The target is a DUF3297 family protein from Erythrobacter.

Target sequence: MTEENTPKPSGNDVPPAHLSVNPRNPAFDAEVLQRGVGIRFKDRVRTDIEEYSITEGWVRVQAGKTVDRKGQPLTIKLTGPVEAWYEDLGDNPPVAKRD

Starting nanobody sequence, numbered sequentially along the chain: EVQLVESGGGLVQPGGSLRLSCAASGRSFSRNTMGWFRQAPGKGRELVASINPSGSDTYYPDSVEGRFTISRDNAKRMVYLQMNSLRAEDTAVYYCAARSGEGGSLRYDYWGQGTQVTVSS

Modelled complex:
Amino acid sequence: MTEENTPKPSGNDVPPAHLSVNPRNPAFDAEVLQRGVGIRFKDRVRTDIEEYSITEGWVRVQAGKTVDRKGQPLTIKLTGPVEAWYEDLGDNPPVAKRD
Amino acid sequence: EVQLVESGGGLVQPGGSLRLSCAASGRSFSRNTMGWFRQAPGKGRELVASINPSGSDTYYPDSVEGRFTISRDNAKRMVYLQMNSLRAEDTAVYYCAARSGEGGSLRYDYWGQGTQVTVSS
């Protein structure tokens, strides 16, 4: 680990293009989930996203309070533009979005 | 909202066992996914166990599967981690964490202060 030479975040401090809260999903990332990720989907901020892909343009959202037989919230996939940012960066964080 | 307090950490010899406890407060505990995470010096935080709200589904990474067991008691608002066959590489600060759907669903919203586990001869 680079000690006092660790680069400071720049305009590139953005969440990964794919993230999931499900630990069986390869997109699970404990350090990212500790920071928290805000999502804008189709121009609206959402707080019910459990997985997203910026590159492919979709999110998975909770289907209300319904759970599956394992007690996990049921989710549905919605297609559309996704923007993401880290919630620990205050106002005007850098935003990840599709080119 | 949920507050989490870990206990049960300490010094143990290789091959030994420890049981960690996490006391939770808050009305929504039974609806939360709970996880145990650990962080060794100079390393990132990693998930070592998770358990769904009902307790029917648990997950462990390969590094601890077969040695660690997560359980929960929703009536007492407790989560446990039984750690057996401990190894030096299990030395870390262990954190209890909760994920709910309230605000910022792409995060573990609540974290305890951590409890140190040291596995040393």
């Amino acid at each position: 680990m680079t000690e006092e030479n660790t680069p400071k975040p720049s305009g590139n401090d953005v969440p990964p293009a794919h993230l999931s809260v499900n630990p069986r999903n390869p997109a699970f990332d404990a350090e990212v989930l500790q920071r928290g990720v805000g999502i804008r989907f189709k121009d609206r901020v959402r707080t019910d996203i459990e997985e997203y892909s910026i590159t492919e343009g979709w999110v998975r959202v909770q289907a209300g309070k319904t759970v599956d037989r394992k007690g996990q919230p049921l989710t549905i996939k919605l297609t559309g533009p996704v923007e993401a940012w880290y919630e620990d960066l205050g106002d005007n964080p850098p935003v990840a979005k599709r080119d | 909202e949920v507050q989490l307090v870990e206990s049960g950490g300490g010094l143990v010899q290789p091959g030994g066992s420890l049981r960690l406890s996490c006391a939770a407060s808050g009305r929504s505990f039974s609806r939360n996914t709970m996880g145990w995470f650990r962080q060794a010096p100079g390393k990132g935080r990693e998930l070592v166990a998770s358990i769904n709200p009902s307790g029917s589904d648990t997950y462990y990474p390969d590094s601890v599967e077969g040695r660690f067991t997560i359980s929960r008691d929703n009536a007492k608002r407790m989560v446990y981690l039984q750690m057996n066959s401990l190894r030096a590489e299990d030395t870390a600060v262990y954190y209890c964490a909760a994920r709910s759907g309230e605000g910022g669903s792409l995060r573990y919203d609540y974290w305890g202060q951590g409890t140190q586990v040291t596995v040393s001869s």

All structures and binding effects described here were computed, and none was measured.

## Y59W

The binder's Y59, in CDR2, lay against target P23 and R24. The predicted verdict on Y59W was much worse binding. Tryptophan kept P23 but lost R24, and the binder's L106 traded target E50 for V21 and L33. The larger ring probably could not lie along the proline and arginine together.

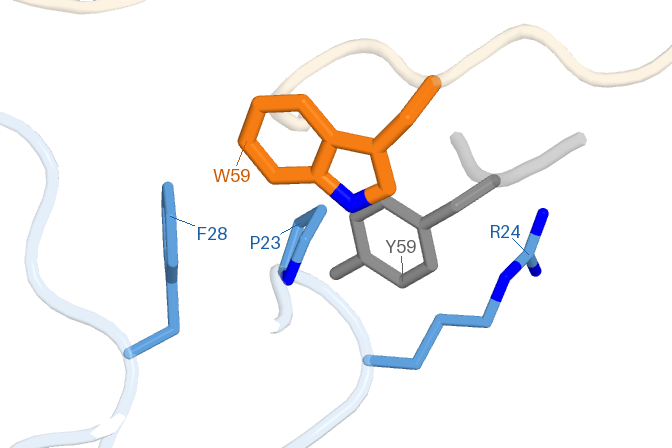
Y59W, with the old side chain in gray, the new one in orange and target P23, R24 and F28 in blue. Each close-up shows one of several predicted models, with close polar atoms joined by dashes; the text counts only contacts that most of the models share.

## R99K

In CDR3, the binder's R99 rested on target V21 and formed a salt bridge with E50. Binding after R99K was predicted to be far weaker. The mutant could not be placed reliably, leaving no contacts to interpret. Since lysine kept the charge, arginine's reach or flat guanidinium group may have mattered.

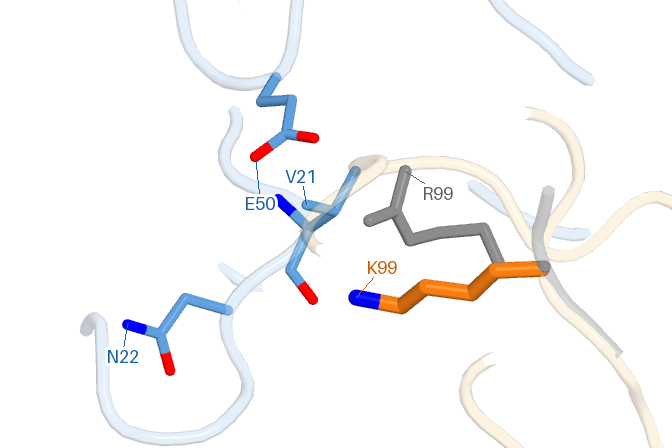
R99K laid onto the parent's pose, with target V21, N22 and E50.

## G101Q

G101, also in CDR3, only grazed target Q62. In the prediction, G101Q seemed to help binding, and this mutant became the parent. Glutamine brushed target P73 as well as Q62, but such faint contacts did not really explain the gain.

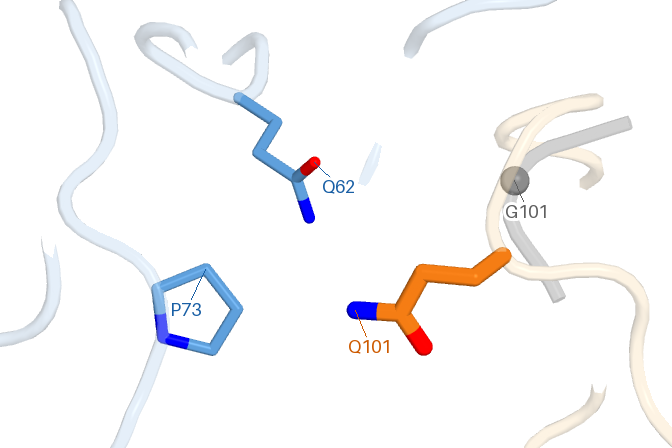
G101Q beside target Q62 and P73.

## S105P

The binder's S105, further along CDR3, skimmed target V21, T47, I49 and E87. With S105P, the complex was expected to form more readily, and the mutation was carried forward. Proline settled against target E87, which lost its salt bridge to binder R107. Binder R99 regained its bridge to target E50, absent from the parent's model, and binder L106 shifted its packing from target V37 to V21. Proline may have stiffened this glycine-rich loop in a suitable shape.

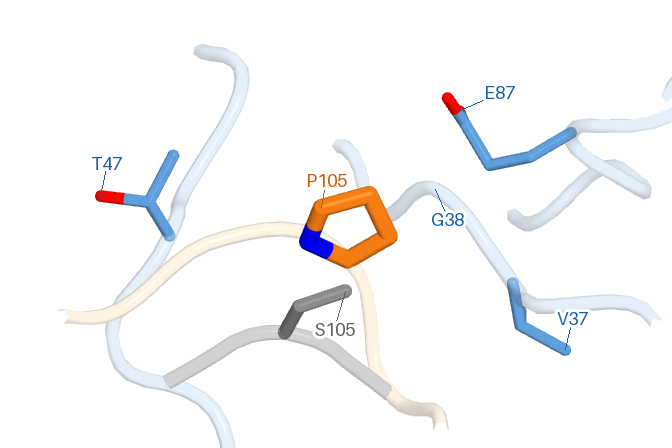
S105P with target V37, G38, T47 and E87.

## G103F

G103 in CDR3 made only glancing contact with target T47. For G103F, the computed verdict was worse binding. The ring scarcely reached target E87, while binder P105 moved from there onto target D48, I49 and E50. Binder G104 lost its backbone hydrogen bond to target T47, and binder R99 its salt bridge. The loop apparently rearranged without burying the phenylalanine in return.

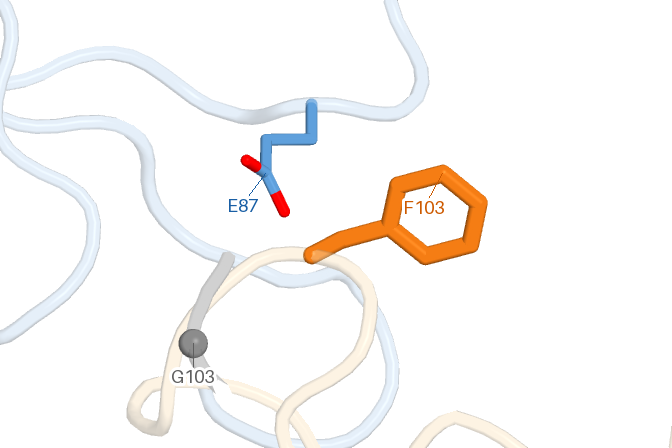
G103F near target E87, with the parent laid onto the mutant's pose.

## Y59M

Y59M put a flexible chain in place of the CDR2 ring that covered target P23 and R24. Predicted binding afterward was much weaker. Methionine still touched both residues, and the binder's framework R45 gained a hydrogen bond to target Q34, so the contacts did not account for the loss. Perhaps a flat, rigid ring fitted this surface more closely.

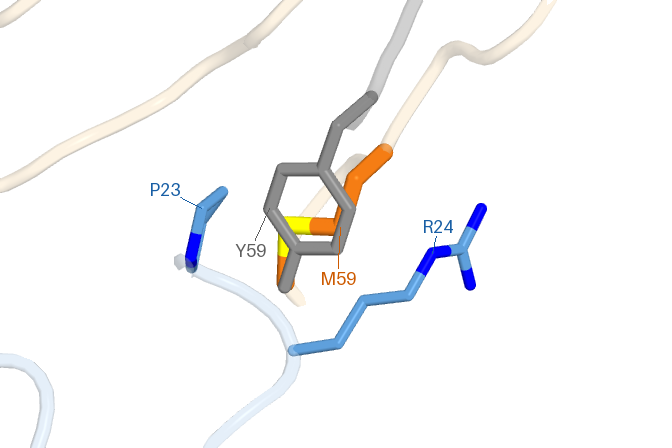
Y59M against target P23 and R24.

## G104Q

The backbone of G104, in CDR3, was hydrogen-bonded to that of target T47. As modelled, G104Q seemed to hurt binding. Glutamine leaned on target E87 and hydrogen-bonded to it, but the T47 bond and binder R99's salt bridge disappeared. Binder P105 left target E87 for T47 and D48. The new side-chain contacts probably did not repay the loss of a conformation that glycine allowed.

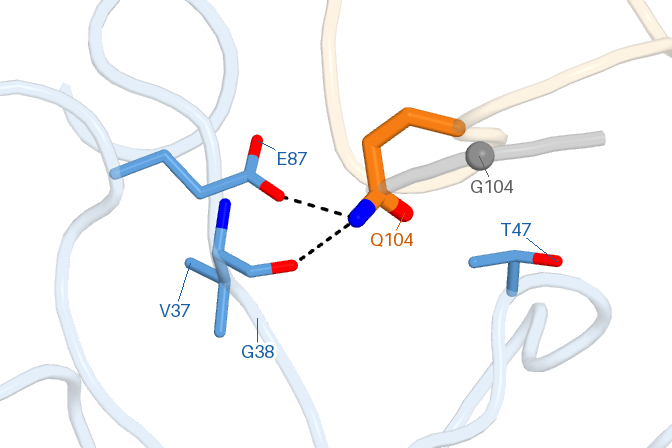
G104Q with target V37, G38, T47 and E87.

## Y108L

Late in CDR3, the binder's Y108 shared a backbone hydrogen bond with target L33. With Y108L, the complex was predicted to form far less readily. No trustworthy pose emerged, so the cause remained uncertain, though the aromatic ring may have helped hold that backbone in place.

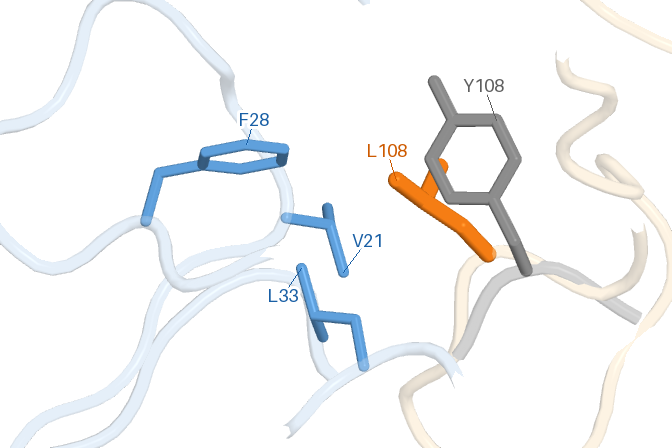
Y108L with target V21, F28 and L33.

## Y108V

Y108V put a small, branched residue at the same binder position, where the backbone paired with target L33. The verdict was that modelled binding worsened sharply. Valine kept the hydrogen bond and nestled against L33, but binder L47, Y59 and L106 lost contact with target F28, P23 and I39, respectively. This suggested that tyrosine supported the wider interface in a way neither aliphatic residue could.

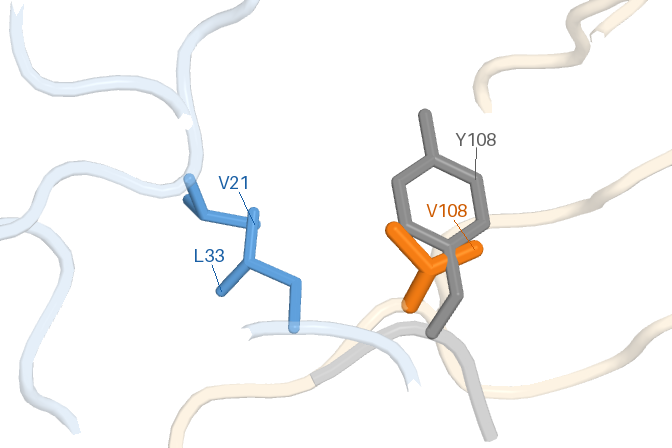
Y108V beside target V21 and L33.

## G103Q

G103Q added a polar side chain where the binder's glycine had just brushed target T47. Binding after this mutation was computed to be weaker. Glutamine hardly touched target E87. Binder Q101 gained a hydrogen bond to target Q62, and binder P105 reached target D48 and I49, but the backbone bond to target T47 and the salt bridge to E50 were lost. Phenylalanine had cost the same bonds, pointing to a disturbed loop in both mutants.

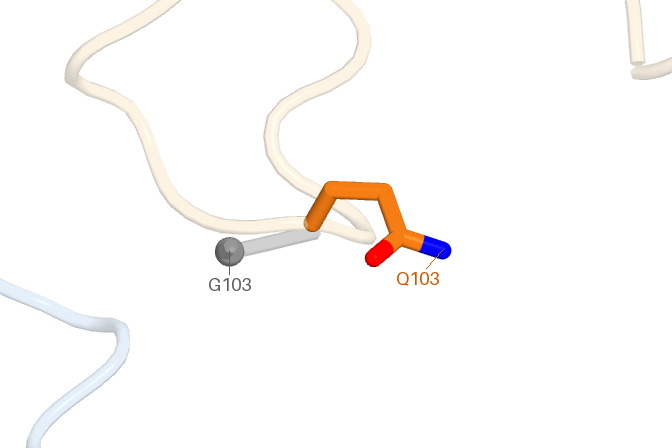
G103Q, with the parent laid onto the mutant's pose and no target residue close enough to draw.

## Y59E

Y59E placed an acid in CDR2, where tyrosine had lain across target P23 and R24. The mutant complex was expected to form much less readily. Its pose was too uncertain to show any pairing with R24. A complementary charge was apparently no substitute for the ring's packing surface.

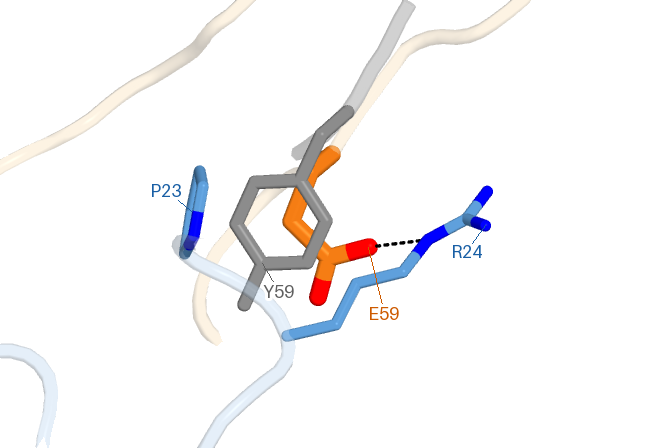
Y59E with target P23 and R24.

## L106M

The binder's L106, in CDR3, sat among target L19, V21, I39, E50 and Y52, its backbone hydrogen-bonded to that of V37. The verdict on L106M was improved predicted binding, and the mutant became the parent. Methionine kept the backbone bond and the hydrophobic neighbours, gave up target E50 and reached S20 and I49. Its longer, unbranched chain probably followed this largely nonpolar pocket more closely.

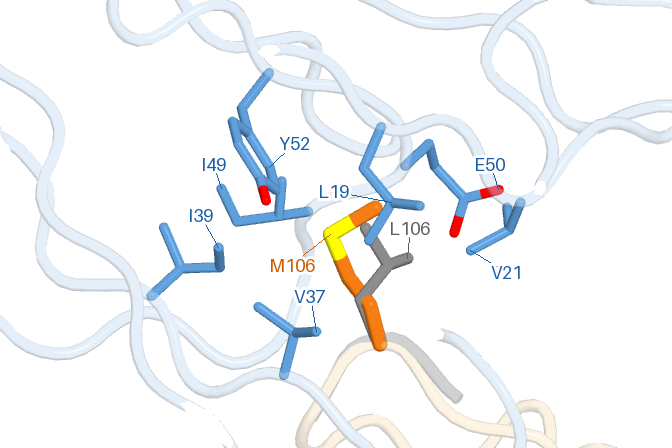
L106M among target L19, V21, V37, I39, I49, E50 and Y52.

## G103P

The binder's G103 still lay at the fringe of target T47. In the calculation, G103P seemed neutral for binding, and the parent was retained. Proline touched T47 just as lightly, and no other contacts changed. Unlike phenylalanine and glutamine, it appeared compatible with the existing loop shape, so glycine's flexibility was probably dispensable here.

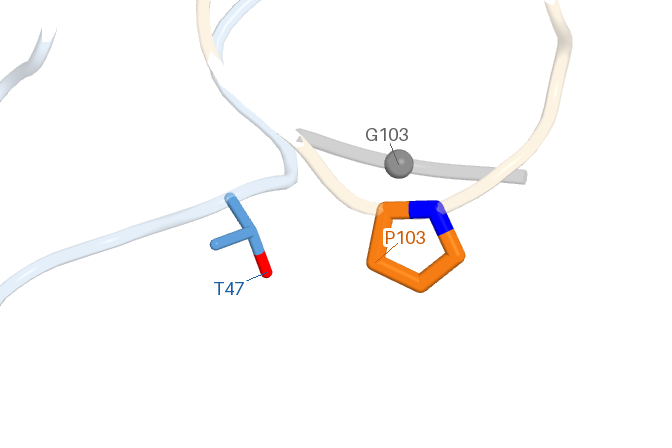
G103P beside target T47.

## M106Y

The binder's M106 occupied the pocket lined by target L19, S20, V21, I39, I49 and Y52. With M106Y, the complex was predicted to form far less readily. The mutant had no dependable pose. A rigid ring with a polar tip was probably too much for a site that accepted leucine and methionine.

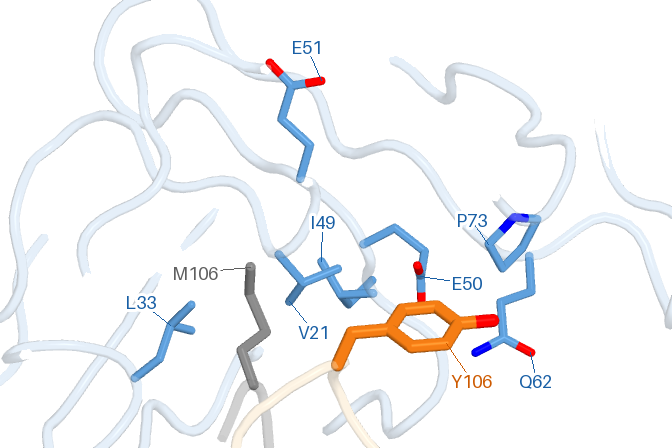
M106Y laid onto the parent's pose, with target residues including V21, L33, I49 and E50.

## R99H

R99H replaced the CDR3 arginine that lay on target V21 and paired with E50. The computed verdict was much poorer binding. Histidine kept V21 but made no salt bridge, and binder D57 came away from target K70. Short and mostly uncharged, histidine was poorly suited to E50. Taken with lysine, it suggested that the site needed arginine's geometry as well as its charge.

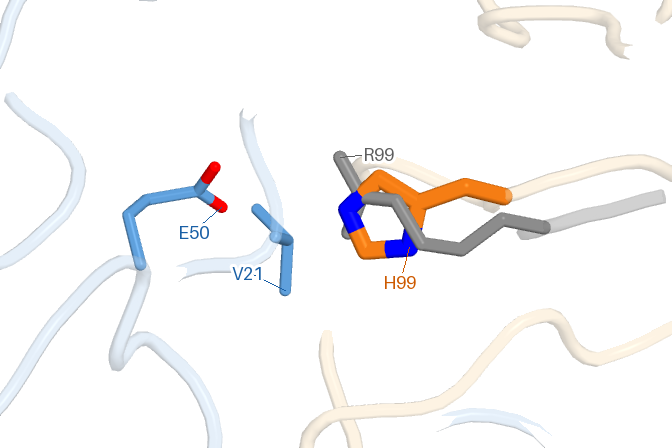
R99H with target V21 and E50.

## G104R

G104R introduced a long, charged side chain where the binder's backbone bonded to target T47. Binding afterward was predicted to be far weaker. Arginine lost that bond and merely grazed T47, gaining nothing elsewhere. As with glutamine, a side chain here seemed to prevent the backbones from pairing.

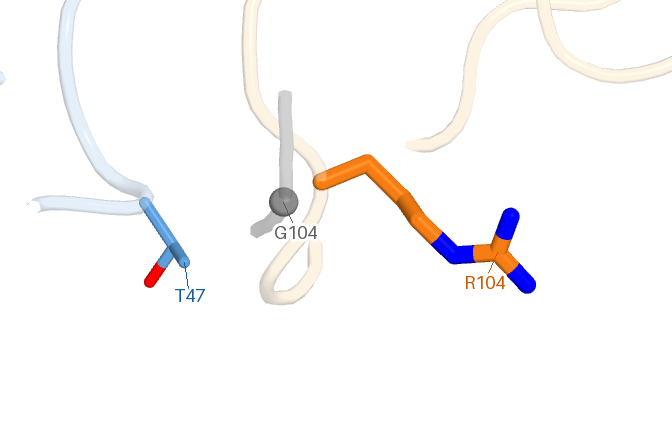
G104R beside target T47.

## M106W

M106W exchanged the binder's methionine, tucked among target L19, S20, V21, I39, I49 and Y52, for tryptophan. The complex was expected to form much less readily. The binder could not be positioned with any certainty, but the result agreed with tyrosine's in suggesting a pocket too tight for large aromatic rings.

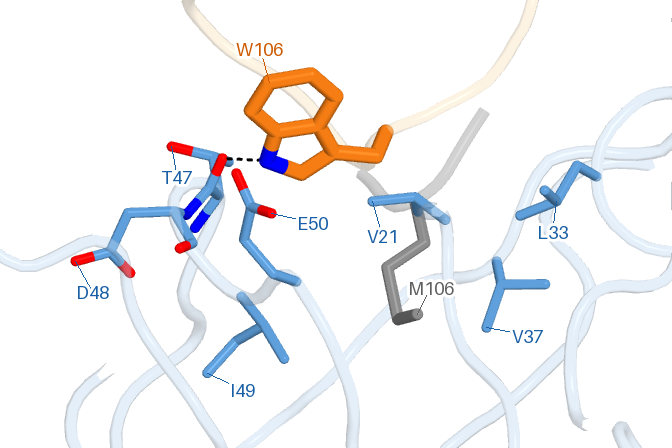
M106W with target residues including V21, L33, V37 and I49.

## The resulting design

The best design carried G101Q, S105P and L106M, all in CDR3. It was predicted to bind far better than the starting nanobody, and its interface was modelled with confidence.

Final sequence: EVQLVESGGGLVQPGGSLRLSCAASGRSFSRNTMGWFRQAPGKGRELVASINPSGSDTYYPDSVEGRFTISRDNAKRMVYLQMNSLRAEDTAVYYCAARSQEGGPMRYDYWGQGTQVTVSS

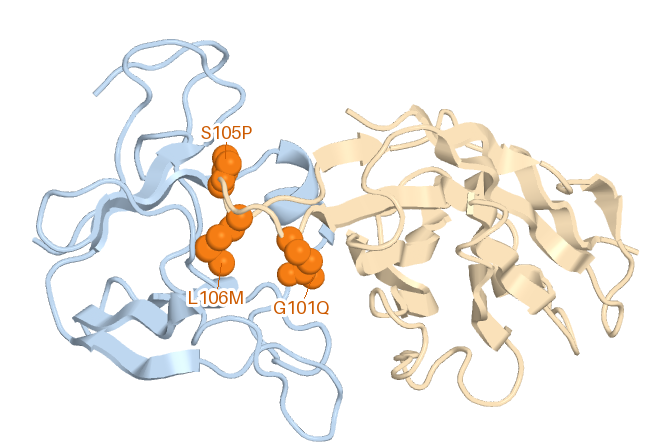
The whole final complex, with the target in pale blue, the binder in pale orange and the mutated side chains as orange spheres.

## What the target wanted from a binder

The predictions favored a flexible, nonpolar side chain at binder position 106, in the pocket around target L19, V21, I39, I49 and Y52, with methionine ahead of leucine. They also favored arginine at binder position 99 to reach target E50, tyrosine at 59 to cover target P23 and R24, and tyrosine at 108 beside target L33. Around these, binder D57 and T58 held target R24, while framework F37, R45, L47 and W111 met target P23, F28, A30, E31 and Q34. These supporting positions were never mutated, so their preferences remained unknown.

Within CDR3, the models preferred glutamine at 101, proline at 105 and glycine at 104, whose backbone bonded to target T47. Binder position 103 accepted glycine or proline. The changes to avoid were large aromatics at 106, bulky side chains at 103 or 104, and replacements at 59, 99 or 108, where even the conservative Y59W and R99K were predicted to cost a great deal of binding.